A phenylalanine stands on one of the target's helices, with a leucine and several basic side chains nearby. The target is a DUF6431 domain-containing protein from Bacillaceae, possibly just one domain of it, and its partner here is a 69-residue minibinder. Every structure is computed, and every verdict on binding comes from a predicted interface score, not a measurement.

Target sequence: MCIIHNFNVSISTYKERGKENDFPVILECPDCGSKGLLHRHGFFERNVIIAETGDEWRIVICRLKCKSCKKAFSVLPDFIIPHYQSSLTSVLLIVEDRLQDSKGNREISRQLADFHFKRFLRSMNWIHSFFADLGHHLGALEDKKERATKYLKMIRDFGESTFLRRSKGHLSTYFMAK

Starting binder: MKFTEDSSLDEMLDFIKEYAPGFDPDKMLSSSSFIKLMKSLGGVMSDDEFSDFFELVVDKYIEYKEENQ

Structure prediction before any mutation:
Amino acid sequence: MCIIHNFNVSISTYKERGKENDFPVILECPDCGSKGLLHRHGFFERNVIIAETGDEWRIVICRLKCKSCKKAFSVLPDFIIPHYQSSLTSVLLIVEDRLQDSKGNREISRQLADFHFKRFLRSMNWIHSFFADLGHHLGALEDKKERATKYLKMIRDFGESTFLRRSKGHLSTYFMAK
Amino acid sequence: MKFTEDSSLDEMLDFIKEYAPGFDPDKMLSSSSFIKLMKSLGGVMSDDEFSDFFELVVDKYIEYKEENQ
């Protein structure tokens, strides 16, 4: 299970800080609601891929464990999507390139780029309902590419990382999980 | 394709391992692992079949990780 946190630093600064990042104290277990029982349970490393350069960086992730329900939680920075290796910004750039029928300057295979694009298109109703719940007027666009372009702009205007954090738990899931 | 939303993750991973024995689902969204899998299965499914199959594997794997983490 994942907790998405704003460390308020760039991805490169987060990488360089490693275990010295300002990892949060979380007072209430996100699953069972037990208070004061969510304790640090070590660190691990995972990849993050920067599609613009093809760089693969190792970043440090803090683990928490609830002493009540025994569930573990990864505290993820808000620039990565749970279980995805490409950074949030990289995924959105890949989607944008595909909407413009452009390869762009991305170091990713076309087939993997198409995978990310198809998952973004699958998530459009989920994105729509998130913004509608916030009172945004969305209109009635029928063309898929026009809708996807509009939603990508809305995500960027909202703030990519803010969108990822605030949409966590919308309809009991997260951005591009399905 | 022979796999559906009713297929188990284990069935699909067993199938993959017959053609790509070193496959690690934790890395399947990396460029290197994705390309290797696509090439390994290219002899037994079309590009469109692979696309649909890979989507299903990712869906089932994320579901598994969310339920068992």
């Amino acid at each position: 299970m994942c907790i998405i946190h704003n460390f308020n630093v760039s991805i490169s600064t987060y990488k360089e800080r490693g275990k010295e990042n300002d990892f949060p104290v979380i007072l209430e277990c996100p699953d069972c609601g037990s208070k004061g029982l969510l304790h640090r349970h070590g660190f691990f490393e995972r990849n993050v891929i920067i599609a613009e350069t093809g760089d693969e960086w190792r970043i440090v992730i803090c683990r928490l464990k609830c002493k009540s329900c025994k569930k573990a939680f990864s505290v993820l920075p808000d620039f990565i999507i749970p279980h995805y290796q490409s950074s949030l910004t990289s995924v959105l750039l890949i989607v944008e390139d595909r909407l413009q029928d452009s390869k762009g300057n991305r170091e990713i295979s076309r087939q993997l780029a198409d995978f990310h694009f198809k998952r973004f298109l699958r998530s459009m109703n989920w994105i729509h309902s998130f913004f509608a719940d916030l009172g945004h007027h969305l209109g009635a666009l029928e063309d898929k590419k026009e809708r996807a372009t509009k939603y990508l702009k809305m995500i960027r205007d909202f703030g990519e990382s803010t969108f990822l954090r605030r949409s966590k738990g919308h309809l009991s899931t997260y951005f591009m999980a399905k | 394709m022979k796999f559906t939303e009713d297929s188990s993750l284990d069935e699909m991973l067993d199938f993959i391992k017959e053609y790509a024995p070193g496959f690690d689902p934790d890395k399947m969204l990396s460029s290197s692992s994705f390309i290797k899998l696509m090439k390994s299965l290219g002899g037994v499914m079309s590009d469109d079949e692979f696309s649909d199959f890979f989507e299903l594997v990712v869906d089932k794997y994320i579901e598994y990780k969310e339920e068992n983490q």

At the start, binder Leu29, Phe54, Glu55 and Val58 surround that phenylalanine, Phe115. The binder's second helix lies against target Ser109, Gln111 and Leu112, and its third runs past Lys118, Arg119 and Arg122 to His83. Each design applies substitutions to the best binder so far, called the baseline, which changes only where stated.

## Design 1

Problem: What does F34A+K65M, in the second and third helices, do?

Solution: Computed binding goes down sharply. Binder Phe34 packs against target Gln111 and Leu112, and Lys65 against His83, but the variant has no reliable pose. Losing the aromatic ring may leave a gap, though either substitution could be responsible.

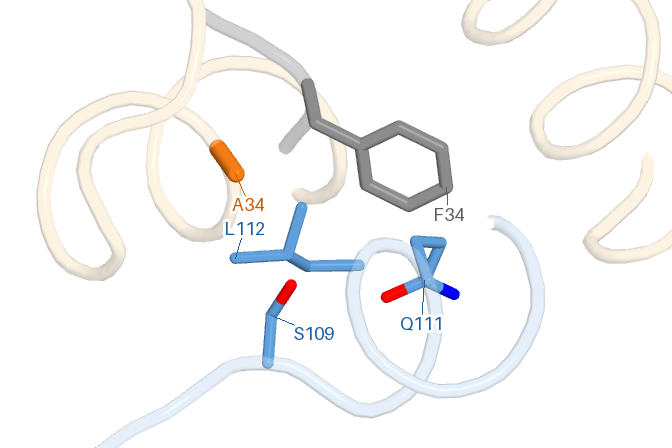
F34A near target Ser109, Gln111 and Leu112, with the old side chain gray, the new one orange and target residues blue. These views use one predicted model apiece and draw its polar contacts as dashes; the description keeps to bonds found in a majority of the models.

## Design 2

Problem: How does D52E, in the third helix, fare?

Solution: It is predicted to be harmless, without real gain. Binder Asp52 only grazes target Lys118, and glutamate makes no lasting contact. Lengthening a peripheral acid seems to matter little.

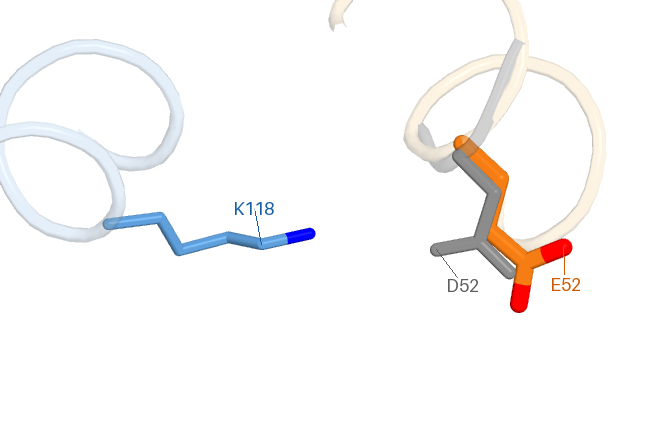
D52E beside target Lys118.

## Design 3

Problem: What follows from L29V+K65Y, in the first loop and third helix?

Solution: The design is far inferior by the score. Binder Leu29 lies against target Tyr84 and Phe115, and Lys65 against His83. No dependable pose remains, so a shorter reach at 29 and extra bulk at 65 are both only suspects.

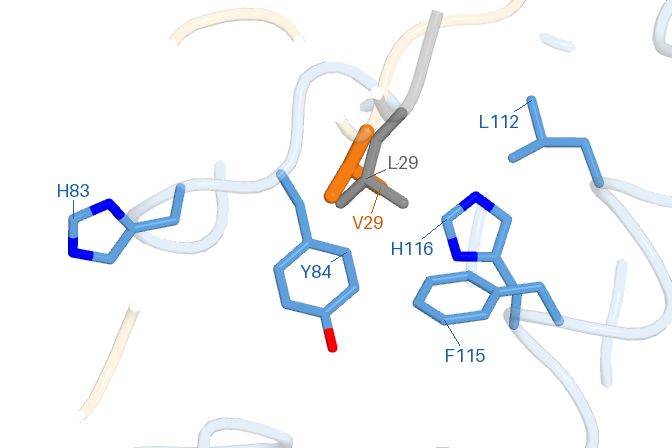
L29V among target His83, Tyr84, Leu112, Phe115 and His116.

## Design 4

Problem: What is the effect of M38Y, in the second helix?

Solution: It is predicted to be helpful, and becomes the baseline. Like methionine, tyrosine packs on target Gln111, perhaps offering the amide a broader, flatter face. The binder's loop backbone also gains hydrogen bonds to target Gln85 and Asn47, while binder Ile62 eases off His83.

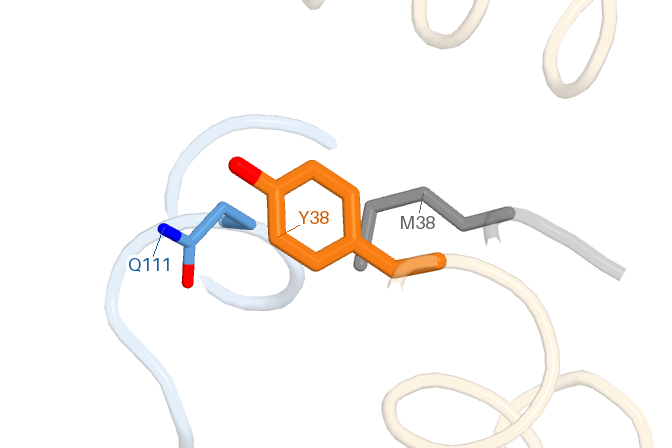
M38Y beside target Gln111.

## Design 5

Problem: How does L29F+S51D, in the first loop and third helix, compare?

Solution: It is predicted to bind much more weakly. In the baseline, binder Leu29 meets target Tyr84, Gln85 and Phe115, while Ser51 just brushes Lys118. An acid near lysine looks reasonable, but no reliable pose emerges to explain the result.

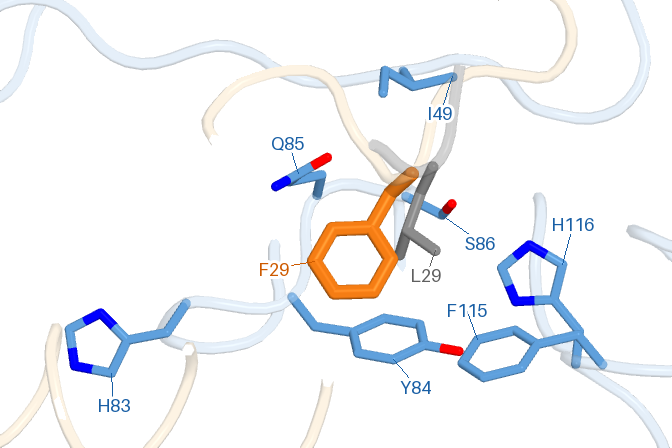
L29F overlaid on the baseline pose, near target Tyr84, Gln85, Phe115 and His116.

## Design 6

Problem: What does L29W+Y61G+I62V, in the same loop and helix, do?

Solution: Computed binding drops steeply, and the pose is uncertain. Binder Tyr61 and Ile62 have only light contacts around target His83. Tryptophan may crowd the space by target Tyr84 and Phe115, or glycine may loosen the helix.

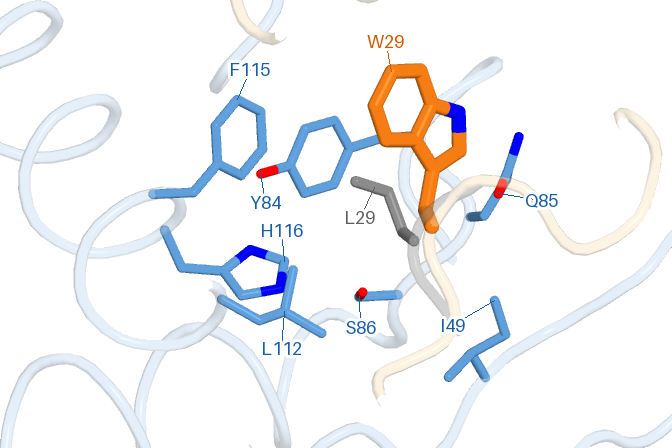
L29W overlaid on the baseline pose, near target Tyr84, Gln85, Leu112 and Phe115.

## Design 7

Problem: How does K17S+P25V+E55M, spanning the first helix, first loop and third helix, fare?

Solution: Computed binding goes up, and all three substitutions enter the baseline. Binder Glu55 touches target Phe115 and forms salt bridges with Arg119 and Arg122. Met55 instead packs against all three and Lys118, plausibly using the nonpolar stems of the basic side chains.

Binder Asp52 gains a salt bridge to Lys118, while the loop loses backbone bonds to target Gln85 and Asn47. Neither Ser17 nor Val25 holds a steady contact, but the credit cannot be divided.

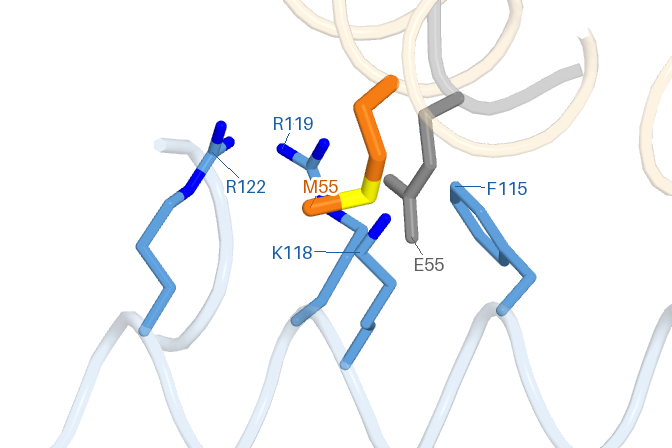
E55M among target Phe115, Lys118, Arg119 and Arg122.

## Design 8

Problem: What happens with Y61E, in the third helix?

Solution: It is predicted to be very harmful. Binder Tyr61 only skims target His83, and glutamate has no steady partner. Farther away, binder Ser51 and Asp52 lose target Lys118, and Met55 loses Arg122. The ring may help seat the helix, since its own contact hardly explains the drop.

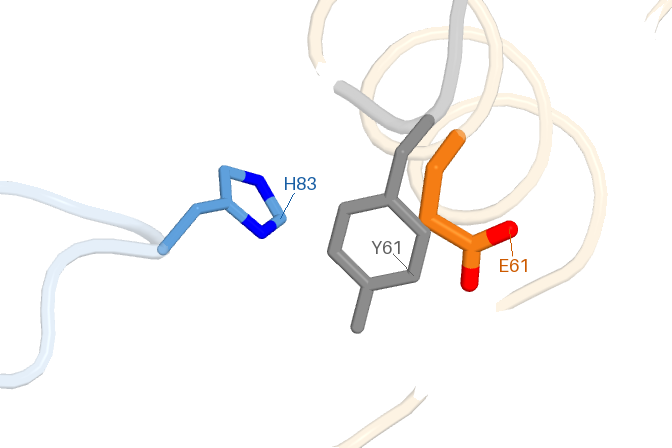
Y61E beside target His83.

## Design 9

Problem: What does the loop substitution L29F do alone?

Solution: The design is inferior by the score. Phenylalanine keeps leucine's contacts with target Tyr84 and Phe115 and adds Gln85 and His116. However, the binder shifts, and its Ser51, Asp52 and Met55 all lose target Lys118. Here, accommodating the ring seems to cost more than it returns.

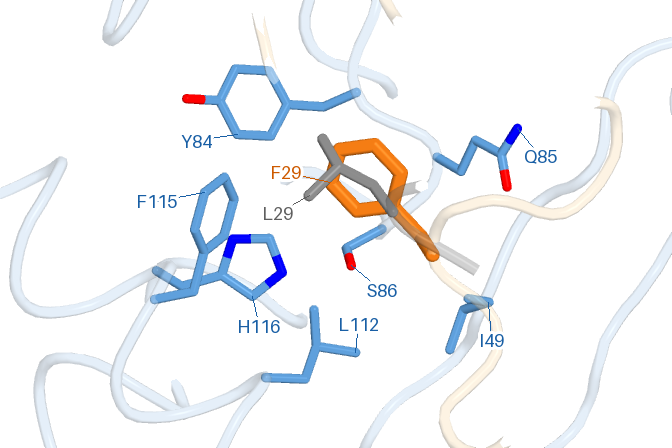
L29F near target Tyr84, Gln85, Phe115 and His116.

## Design 10

Problem: How does D48E+V58A, both in the third helix, compare?

Solution: It is predicted to bind far more weakly. Neither acid at 48 holds on to the target. Binder Val58 packs on target Phe115 and Arg119, whereas alanine reaches only Phe115. Thinner packing is the likelier cause, though it is not tested alone.

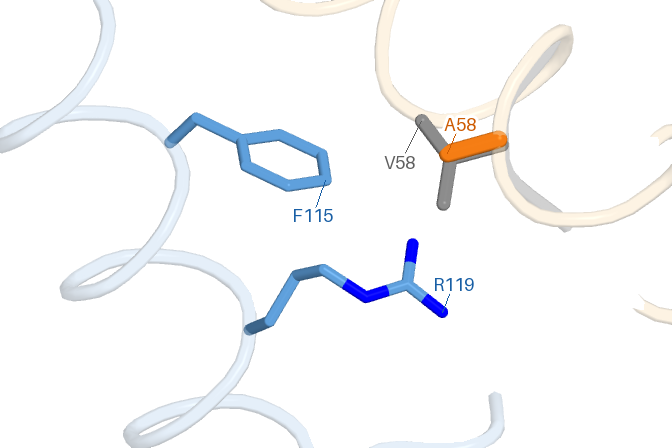
V58A beside target Phe115 and Arg119.

## Design 11

Problem: What follows from F34W+S51E+E66P, across the second and third helices?

Solution: Computed binding goes down greatly, with no trustworthy pose. Binder Phe34 rests on target Gln111 and Leu112, Ser51 hydrogen-bonds to Lys118, and Glu66 to His83. Larger side chains may fit poorly, and proline may disrupt the helix end.

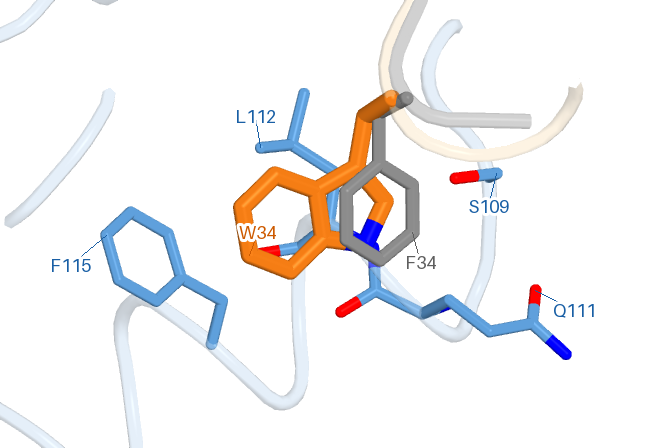
F34W near target Ser109, Gln111, Leu112 and Phe115.

## Design 12

Problem: What does L29N+E66P, in the first loop and third helix, do?

Solution: It is predicted to be strongly harmful. The binder docks differently, with Asn29 bonding to target Asn47 and Arg58 instead of packing on Tyr84 and Phe115. Pro66 lacks glutamate's contacts with target His83 and Tyr174. A polar amide probably suits the aromatic patch poorly, but proline may share the blame.

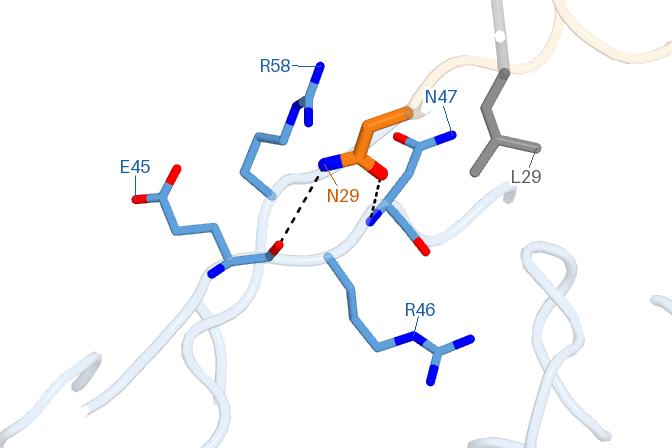
L29N near target Asn47 and Arg58, with the baseline binder overlaid on the variant's pose.

## Design 13

Problem: How does S51Q+K65Y, both in the third helix, fare?

Solution: It is much inferior by the score. In a shifted pose, binder Gln51 trades serine's bond to target Lys118 for one to the His83 backbone. Tyr65 loses lysine's packing on His83, and binder Glu66 loses its bond there. Either larger side chain might displace the helix.

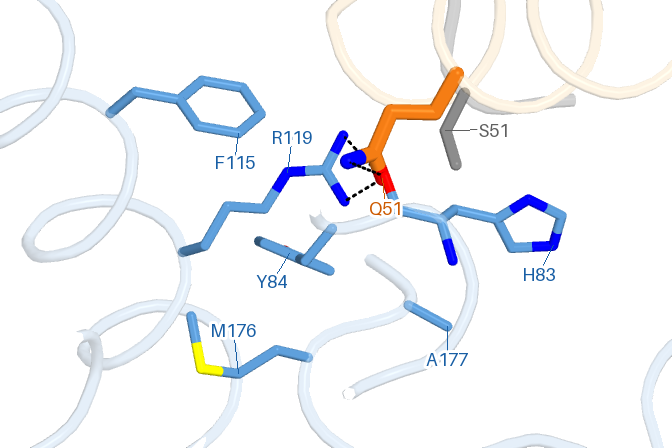
S51Q near target His83 and Phe115, with the baseline binder overlaid on the variant's pose.

## Design 14

Problem: What is the effect of F54H, in the third helix?

Solution: Computed binding falls a long way. Binder Phe54 packs on target Phe115, whereas histidine only brushes Gln85 in a different pose. A smaller, more polar ring appears to be a poor replacement in this hydrophobic contact.

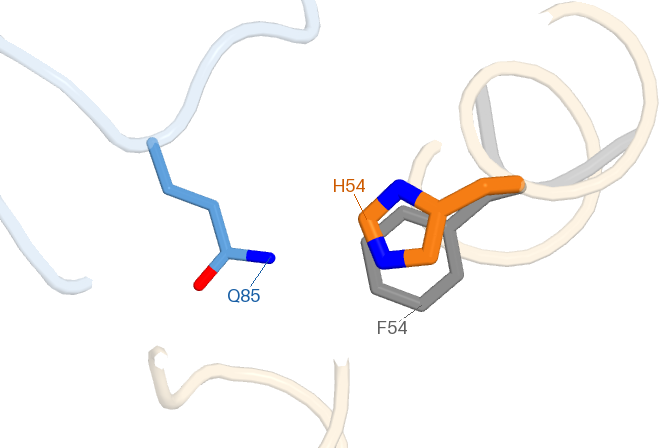
F54H near target Gln85, with the baseline binder overlaid on the variant's pose.

## Design 15

Problem: What does L29F+S31D, in the first loop and at the start of the second helix, do?

Solution: It is predicted to bind more tightly, and becomes the baseline. Binder Phe29 again adds target Gln85 and His116 to leucine's partners, and the loop backbone regains bonds to Gln85. Where Ser31 makes only glancing contacts, Asp31 packs on target Ile108, Ser109 and Leu112 and hydrogen-bonds to the side chain and backbone of Ser109.

L29F alone lowers computed binding on the same baseline, so S31D makes the difference, perhaps by holding the binder in place around the ring. S31D is not tested without it.

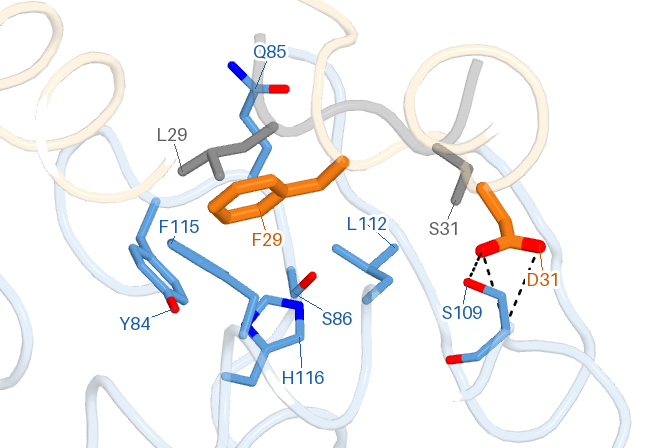
L29F+S31D near target Tyr84, Gln85, Ser109, Leu112, Phe115 and His116.

## Design 16

Problem: How does M28Y+I35S+E63Q, in the first loop and the second and third helices, compare?

Solution: It is predicted to be very harmful. The binder loop loses backbone bonds to target Gln85, Ser35 gives up most of isoleucine's packing on Ser109, and neutral Gln63 loses the salt bridge to Lys178. Any of these could contribute.

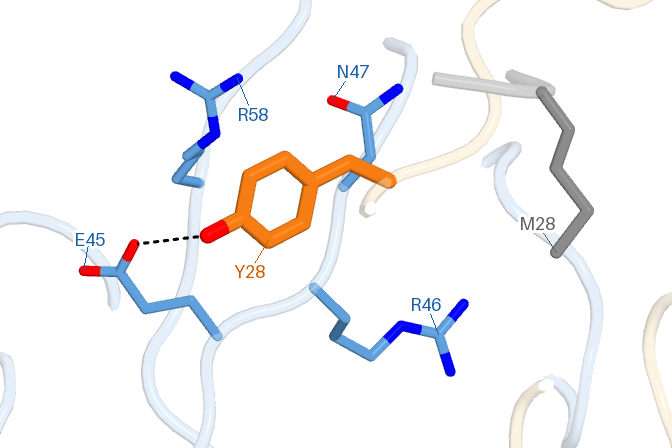
M28Y near target Asn47 and Arg58, with the baseline binder overlaid on the variant's pose.

## Design 17

Problem: What happens with F29D+G43D, in two binder loops?

Solution: It is predicted to bind much more weakly. The pose shifts as Asp29 leaves target Tyr84 and Phe115 for Asn47 and a salt bridge with Arg58, and the loop lets go of Gln85. Position 43 has no steady contact either way. Burying a charge among aromatics is probably costly, though losing glycine could also strain the binder.

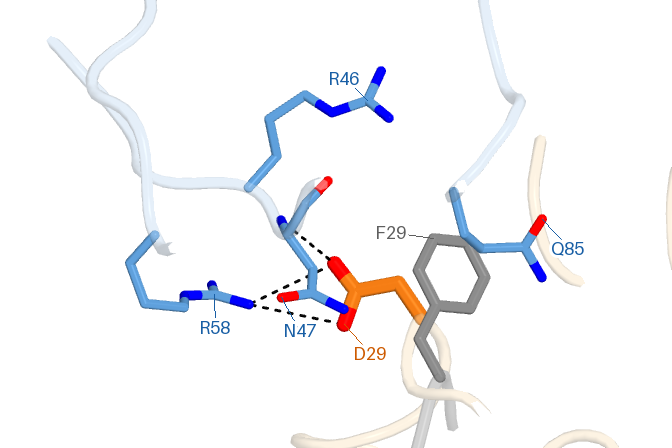
F29D near target Asn47, Arg58 and Gln85, with the baseline binder overlaid on the variant's pose.

## Design 18

Problem: What does Q69Y, at the binder's C-terminus, do?

Solution: Computed binding goes down. Binder Gln69 makes a backbone hydrogen bond with target Met1, whereas tyrosine engages target Arg63. The binder shifts and loses bonds to target Gln85 and Lys118, so the new contact may pull it out of position.

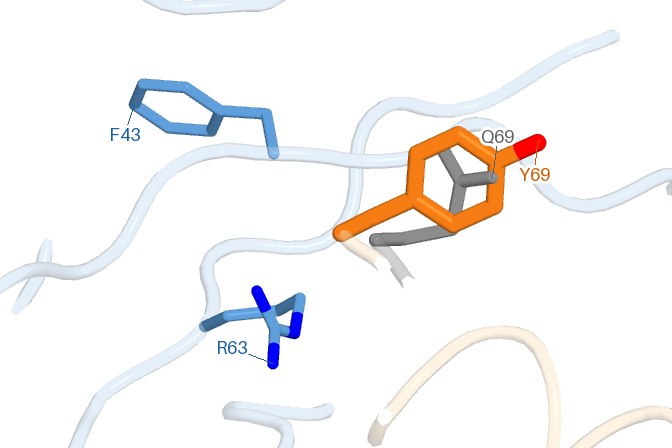
Q69Y near target Phe43 and Arg63, with the baseline binder overlaid on the variant's pose.

## What the target wants

The best overall is design 15, carrying K17S+P25V+L29F+S31D+M38Y+E55M. It is far superior to the start by the score, and its interface is predicted with confidence.

Final binder: MKFTEDSSLDEMLDFISEYAPGFDVDKMFSDSSFIKLYKSLGGVMSDDEFSDFFMLVVDKYIEYKEENQ

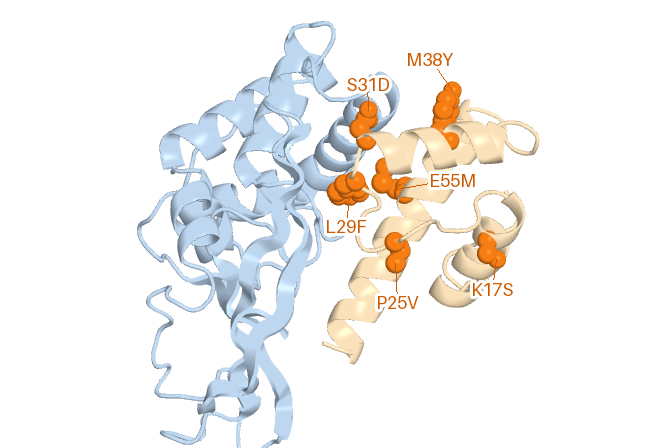
The whole final complex, with the target pale blue, the binder pale orange and side chains that differ from the start as orange spheres.

The predictions favor a hydrophobic cluster around target Phe115, built from binder Phe54, Met55, Val58 and position 29. That position takes leucine, or phenylalanine when Asp31 is present to bond with target Ser109. On the second helix, they favor Tyr38 against target Gln111, with Phe34 and Ile35 retained beside it.

Polar contacts frame this core. The binder's loop backbone bonds to target Gln85, Ser51 to Lys118, Asp59 to Arg119 and Arg122, and Glu63 to Lys178. Binder Tyr61, Lys65 and Glu66 gather around target His83.

Among single substitutions, the predictions argue against histidine at 54, glutamate at 61 and tyrosine at 69. Combined substitutions give less certain warnings against polar residues at 29, smaller ones at 34 or 58, replacing Ser51 or Lys65, and proline at 66. Above all, they favor new contacts that leave the binder seated on Phe115 over those that draw it elsewhere.